# A minibinder against Bacillota flavodoxin

The binder covered a patch of flavodoxin made mostly of glycine-rich loops, with exposed backbone, aromatic side chains and several acidic residues. The target is a small electron-transfer protein, and the binder was a helical design of 68 residues. All structures and binding outcomes here were computed, not measured.

Target sequence: MSKTAIVYWSGTGNTEALANKIYESAKSLGKDVQIFTAGEFSEDKVGEFDTVIYGCPSMGCEQLEDFEFEPMFERCKPKLKDKSIALFGSYGWGGGEWMRQWEDDCRNIGANLIFESIICNDAPDDEALSKCEELAKTL

Starting binder: SFEDLIERSKKVSKEMGEYLKKNIDIALKNGKREKLLGKYDEILSIVEELERTGDPAIFKRSIDFAFP

A model of the two together, with the target as the first chain:
């Protein structure tokens, strides 16, 4: 059975809502899934999972959250070559640029992005929630 | 004005004043003028704290949370 980690940071709860939707959808389909906050996950855990789904909102100048999430993600990077991953997050002020940059970084590392990145402006809409369900089906 | 807040921030830390300006510019570029105007008092309070403490790390954290 494929093992999946969902790893996220959330400030306003919107990214958490996406994380919970992926988690509950995967659980309802009988998938082997665990959910972690950024503070609970480390690079040592990357090898324990076949897929790691990372979630982080846009912060400040369309960047990853830089106190908890980004340092954790930077430590994970050396373990992500050929790793199956997917990305998600919410934004409020920008135009989605943080996700485009994050996708490019992951491709440059050689990670295997298994699904289109899931984004939403503020709270998740029906389209974003439907994509969370579709991502869960692929696990 | 927001220009005043940027200049006040620059007087304490040029880097942090430019960081605030960049966040404001991104908001305006993406059509968030009314939402930005509604944040004036919050941003003012963040700038006043920078002036009191001189702590750029606290300022950046506060700005990041103000501009999700």
């Amino acid at each position: 059975m494929s093992k999946t980690a969902i790893v996220y940071w959330s400030g306003t709860g919107n990214t958490e809502a996406l994380a919970n939707k992926i988690y509950e959808s995967a659980k309802s389909l009988g998938k082997d899934v665990q959910i972690f906050t950024a503070g609970e996950f480390s690079e040592d855990k990357v090898g324990e999972f076949d897929t790691v789904i990372y979630g982080c909102p846009s912060m400040g100048c369309e960047q990853l959250e830089d106190f908890e999430f980004e340092p954790m993600f930077e430590r994970c990077k050396p373990k992500l070559k050929d790793k199956s991953i997917a990305l998600f997050g919410s934004y409020g002020w920008g135009g989605g640029e943080w996700m485009r940059q994050w996708e490019d970084d992951c491709r440059n590392i050689g990670a295997n992005l298994i699904f289109e990145s899931i984004i939403c402006n503020d709270a998740p809409d029906d389209e974003a929630l439907s994509k969370c369900e579709e991502l869960a089906k692929t696990l | 004005s927001f220009e005043d807040l940027i200049e006040r921030s620059k007087k304490v830390s040029k880097e942090m004043g430019e960081y605030l300006k960049k966040n404001i510019d991104i908001a305006l570029k993406n059509g968030k003028r009314e939402k930005l105007l509604g944040k004036y008092d919050e941003i003012l309070s963040i700038v006043e704290e920078l002036e009191r403490t001189g702590d750029p790390a606290i300022f950046k954290r506060s700005i990041d949370f103000a501009f999700p």

In the starting model, the binder's helix 2 ran along target residues Gly60 to Glu62, helix 3 lay against target Trp93, and helix 4 reached target Trp9, Met59 and Asp66. Each trial mutated the parent sequence, meaning the best design up to that point. Mutations always refer to the binder.

## 1. K32R

The status of K32R was predicted affinity retained from the parent sequence. Lys32, in binder helix 3, had packed against target Trp93. Arginine kept that contact and the positive charge, and added hydrogen bonds to the backbone of target Trp93 and Gly94. Exposed hydrogen bonds compete with water, which may explain the lack of benefit. Lys32 stayed.

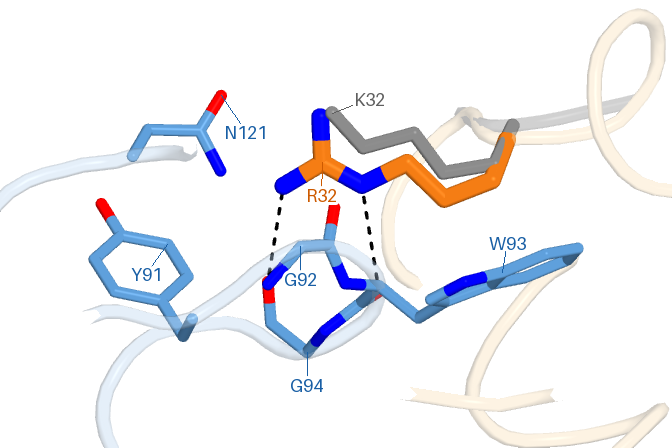
K32R beside target Trp93, Gly94 and Asn121, with the old side chain gray, the new one orange and target residues blue. Each close-up shows one of several predicted models, with close polar atoms joined by dashes; some don't hold up in repeat predictions, and the text doesn't count them.

## 2. I26L

I26L probably left the binder holding the target just as tightly, by prediction. In helix 2, isoleucine had rested on target Cys61 and Glu62. Leucine also reached target Gly94, and binder Asn30 gained a hydrogen bond to the target Trp93 backbone. These similarly sized hydrophobic residues seemed interchangeable, and Ile26 was kept.

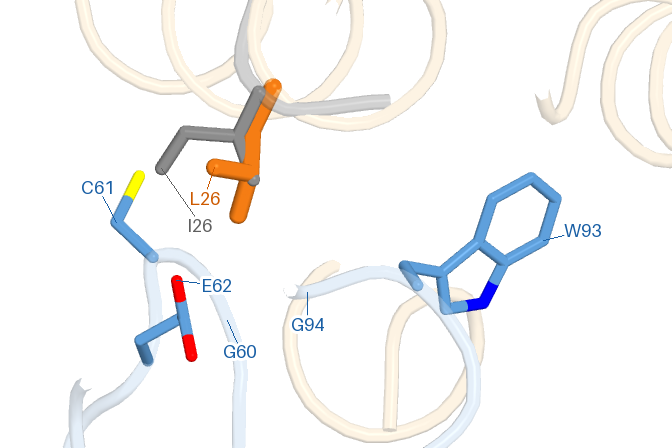
I26L with target Cys61, Glu62 and Gly94.

## 3. K32F + K35F

There was reason to expect that K32F + K35F made binding weaker. These helix 3 lysines had lain against target Trp93, and Lys35 had also formed a salt bridge with target Asp122 and a hydrogen bond to the target Gly92 backbone. The variant could not be placed reliably on the target. Rigid, uncharged rings may have been poor substitutes for flexible lysines near an acidic surface, but neither mutation was tested alone. The pair was dropped.

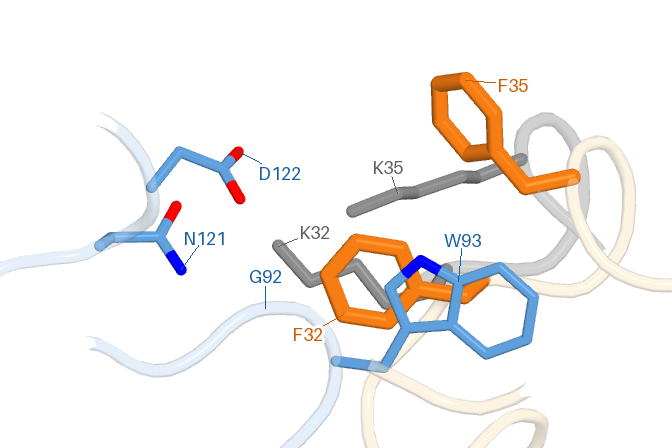
K32F + K35F near target Gly92, Trp93 and Asp122.

## 4. K35Y

For K35Y, predicted affinity held at the level of the parent sequence. Tyrosine still packed on target Trp93 but gave up the lysine's bonds to target Gly92 and Asp122. Backbone hydrogen bonds from binder Phe67 to target Gly60 and binder Pro68 to target Gly92 also disappeared. The salt bridge thus looked dispensable, perhaps because ring packing compensated. Lys35 remained.

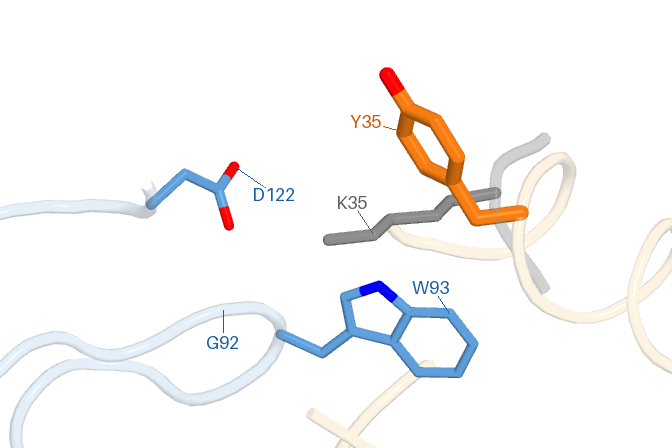
K35Y with target Gly92, Trp93 and Asp122.

## 5. I26L + K35H

With I26L + K35H, the binder was modelled as binding about as tightly as before. Leucine touched only target Cys61, while histidine kept just the Trp93 packing of Lys35. Binder Asn30 again bonded to the target Trp93 backbone, binder Leu36 lost contact with that residue, and the backbone bonds lost in trial 4 were again absent. Position 35 appeared to tolerate polar rings, though neither mutation was adopted.

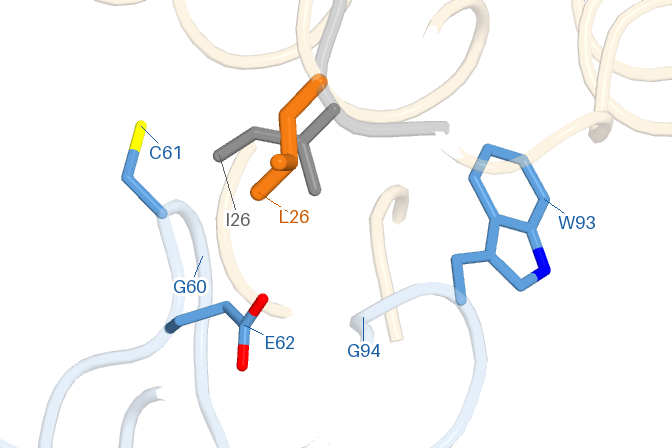
I26L with target Cys61, Glu62 and Gly94.

## 6. K60N + F67L

K60N + F67L was expected to make binding much weaker. In helix 4, Lys60 had formed a salt bridge with target Asp66, while binder Phe67 had packed on target Trp93 and made a backbone hydrogen bond with target Gly60. No dependable model of the complex emerged. Losing the charge, the aromatic ring or both could have been responsible, and the parent sequence stood.

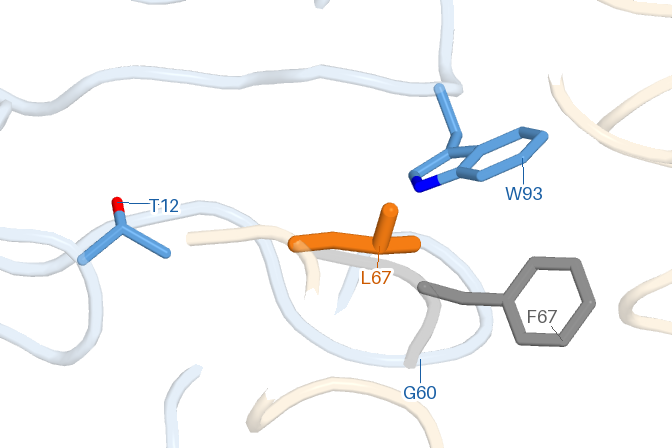
F67L, laid onto the earlier design's pose, near target Thr12, Gly60 and Trp93.

## 7. A27S + K32E

The status of A27S + K32E was predicted affinity greatly diminished from the parent sequence. Ala27 in helix 2 and Lys32 in helix 3 had each touched target Trp93, and the variant's position on the target was uncertain. Serine put a hydroxyl at a nonpolar contact, and glutamate reversed a charge facing an acidic protein. Either could have done the damage, and both were discarded.

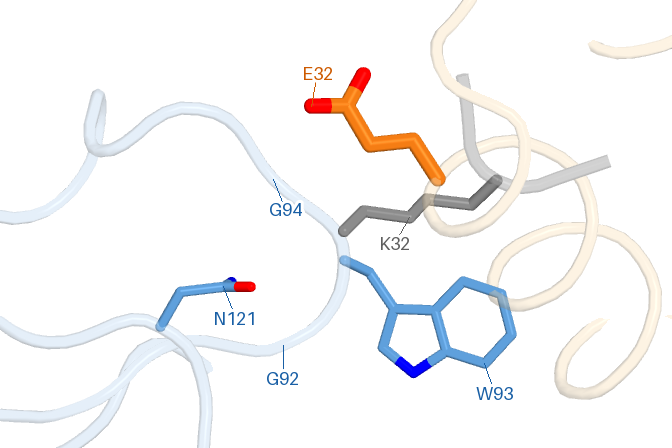
K32E, laid onto the earlier design's pose, near target Trp93, Gly94 and Asn121.

## 8. A66Y

Predicted binding was probably just as tight with A66Y. Like alanine, tyrosine at this helix 4 position met the target only through a backbone hydrogen bond to Trp93. Binder Tyr19 gained packing and a hydrogen bond at target Gly60, and binder Asn23 reached target Cys61. However, binder Arg61 lost its salt bridge to target Glu65, and binder Phe65 left target Trp9 and Met59. Gains and losses may have cancelled, and tyrosine was not kept.

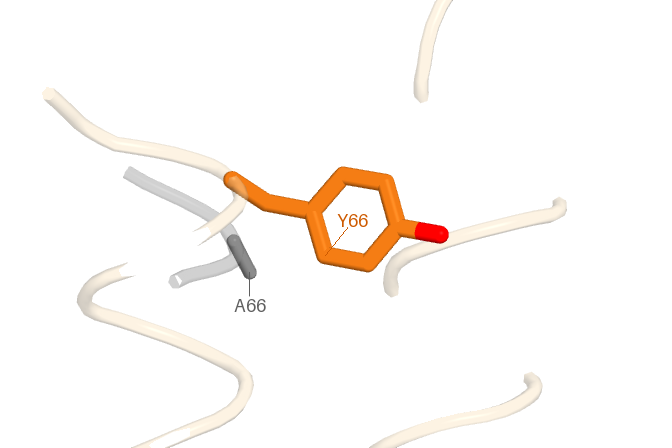
A66Y, with no target residue close enough to be drawn.

## 9. K22R

There was reason to expect that K22R made binding neither stronger nor weaker. Lysine and arginine at this helix 2 position both lay against target Cys61, and neither formed a salt bridge with the target. A long side chain seemed sufficient, so Lys22 stayed.

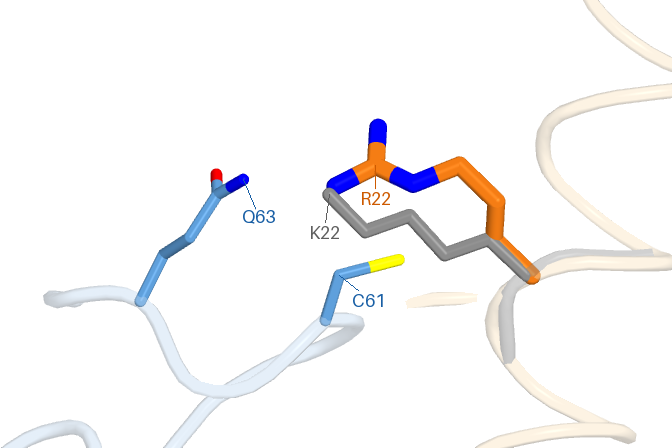
K22R beside target Cys61 and Gln63.

## 10. F65I

F65I retained the predicted affinity of the parent sequence. Phe65, in binder helix 4, had packed on target Trp9 and Met59, whereas the smaller isoleucine only grazed Met59. This suggested that the ring's packing contributed little. The mutation was not carried forward.

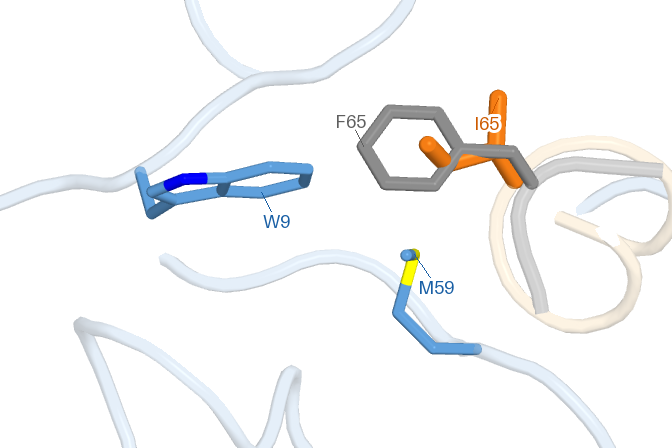
F65I with target Trp9 and Met59.

## 11. N30H + D64N

N30H + D64N probably left modelled binding as tight as it had been. Histidine, in helix 2, rested on target Gly94 as asparagine had. In helix 4, D64N removed a negative charge close to target Asp66, leaving faint contacts with target Met59, Gly60 and Asp66. Relieving that repulsion brought no evident gain in this combination, and the pair was set aside.

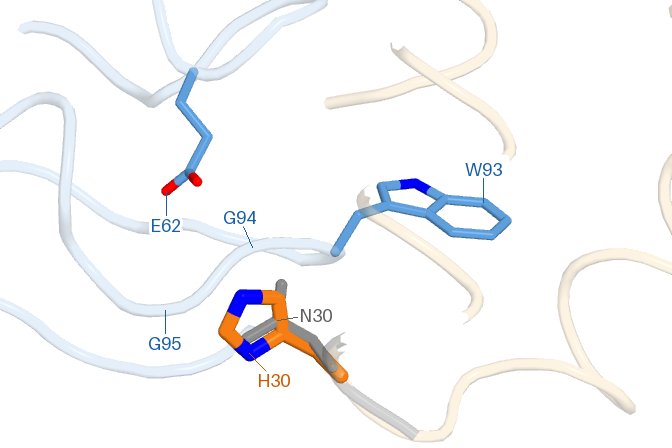
N30H near target Glu62, Trp93 and Gly94.

## 12. A66V

A66V was expected to make binding much stronger, and it entered the parent sequence. Valine kept the backbone hydrogen bond to target Trp93 and made no new target contact itself. Binder Tyr19 gained packing and a backbone-directed hydrogen bond at target Gly60, and binder Asn23 packed on target Cys61.

Tyrosine at position 66 had brought the same gains but pulled binder Phe65 off target Trp9, a contact that valine preserved. A compact branched side chain may have settled the binder's helices with less disruption. Since F65I had lost that Trp9 contact harmlessly, the contacts did not fully explain the size of the gain.

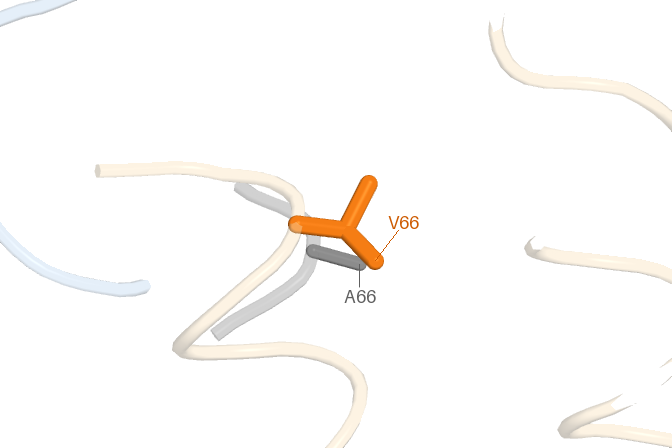
A66V, with no target residue near enough to be drawn.

## 13. F65W

The status of F65W was predicted affinity diminished from the parent sequence, now carrying Val66. Tryptophan kept phenylalanine's contact with target Trp9 and added Gly11, while binder Pro68 reached target Thr12. But binder Tyr19 lost its hold on target Gly60, and binder Leu36 left target Trp93. The larger ring may have shifted the binder at the expense of more useful contacts. Phe65 was kept.

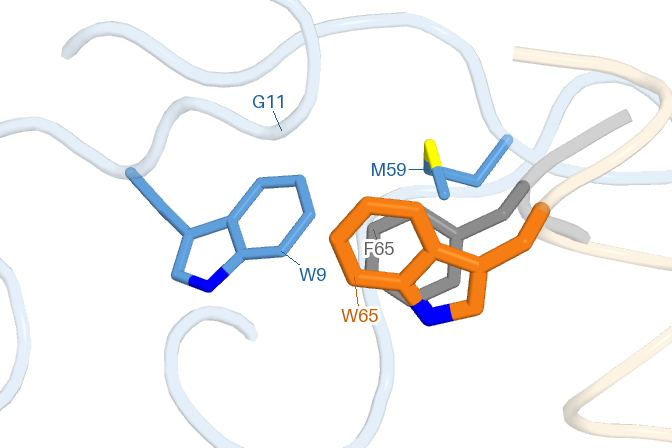
F65W with target Trp9, Gly11 and Met59.

## 14. N30H + P68Q

According to the prediction, N30H + P68Q probably left the binder holding the target more tightly, and both mutations joined the parent sequence. His30 packed on target Gly94, like Asn30. The terminal Pro68 had packed on target Trp93 and made backbone hydrogen bonds with it and Gly92. Glutamine kept a backbone bond to Trp93 and lay against target Gly11, Thr12 and Met59 instead. Binder Lys32 gained a hydrogen bond to target Asn121, while binder Phe67 lost its bond to target Gly60.

A longer, more flexible terminal residue may have fitted these loops better, but P68Q was never tested alone, so the gain belonged to the pair.

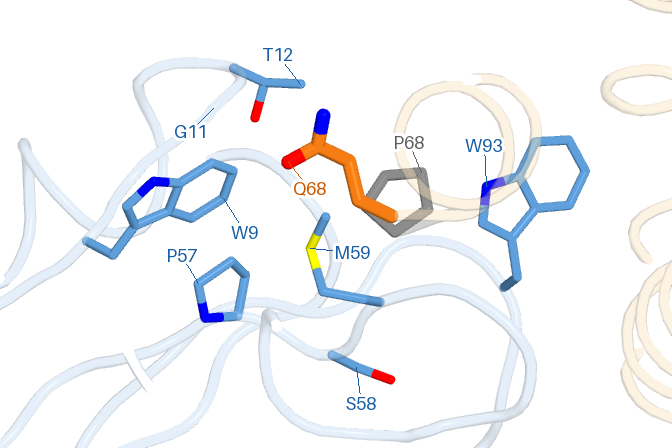
P68Q among target Gly11, Thr12, Met59 and Trp93.

## 15. I43L + E49R

I43L + E49R was expected to neither strengthen nor weaken binding. These helix 3 positions had no lasting contact with the target before or after mutation. Even the charge reversal seemed too remote to matter, and neither change was kept.

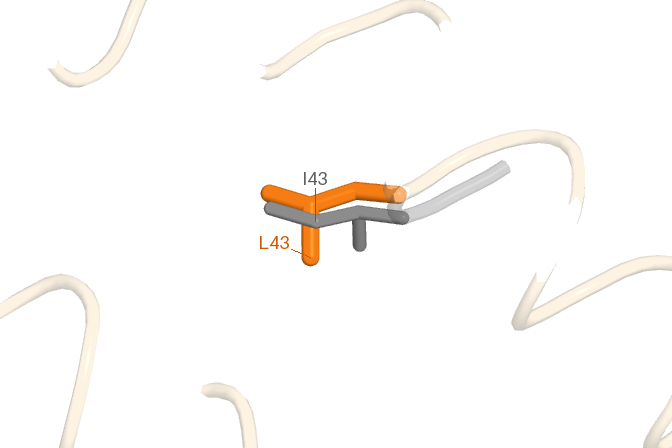
I43L, with no target residue close enough to be drawn.

## 16. F65L

With F65L, predicted affinity stayed at that of the parent sequence. Leucine only brushed target Trp9 and Met59, where phenylalanine had packed. Binder Phe67 regained its backbone hydrogen bond with target Gly60, while binder Asp64 lost a bond to the same residue. As with isoleucine, a smaller hydrophobic side chain was tolerated without benefit, and Phe65 remained.

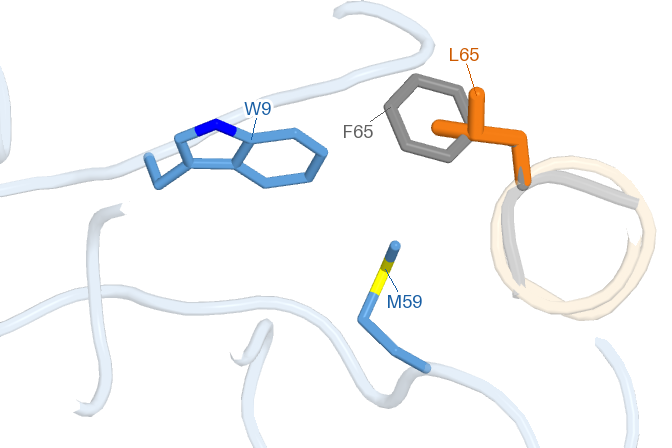
F65L with target Trp9 and Met59.

## The final design

The best design came from trial 14 and carried N30H + A66V + P68Q. It was predicted to bind far better than the starting design, with a confidently modelled interface.

Final binder: SFEDLIERSKKVSKEMGEYLKKNIDIALKHGKREKLLGKYDEILSIVEELERTGDPAIFKRSIDFVFQ

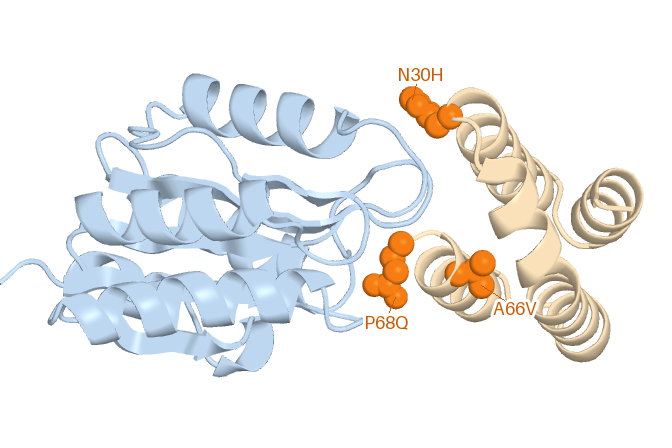
The final complex, with the target pale blue, the binder pale orange and the side chains that differ from the start as orange spheres.

## What this target wants from a binder

The predictions favored a binder that surrounded target Trp93, here with Ala27, Lys32, Lys35, Leu36, Lys39 and Phe67, and bonded to its backbone through positions 66 and 68. Binder Tyr19, Lys22, Asn23 and Ile26 covered the target's Gly60 to Glu62 loop, and binder Lys60 paired with target Asp66.

Valine at binder position 66 gave the clearest predicted gain, where alanine and tyrosine did less well. Gln68 together with His30 added more. Position 65 suited phenylalanine or a smaller hydrophobic residue, but not tryptophan. Lysine or arginine served at 22 and 32, isoleucine or leucine at 26, and lysine, tyrosine or histidine at 35.

The combinations to avoid were K32F + K35F, K60N + F67L and A27S + K32E. Each removed positive charge and altered a contact with target Trp93, so the predictions favored preserving those features together, without showing which mattered more.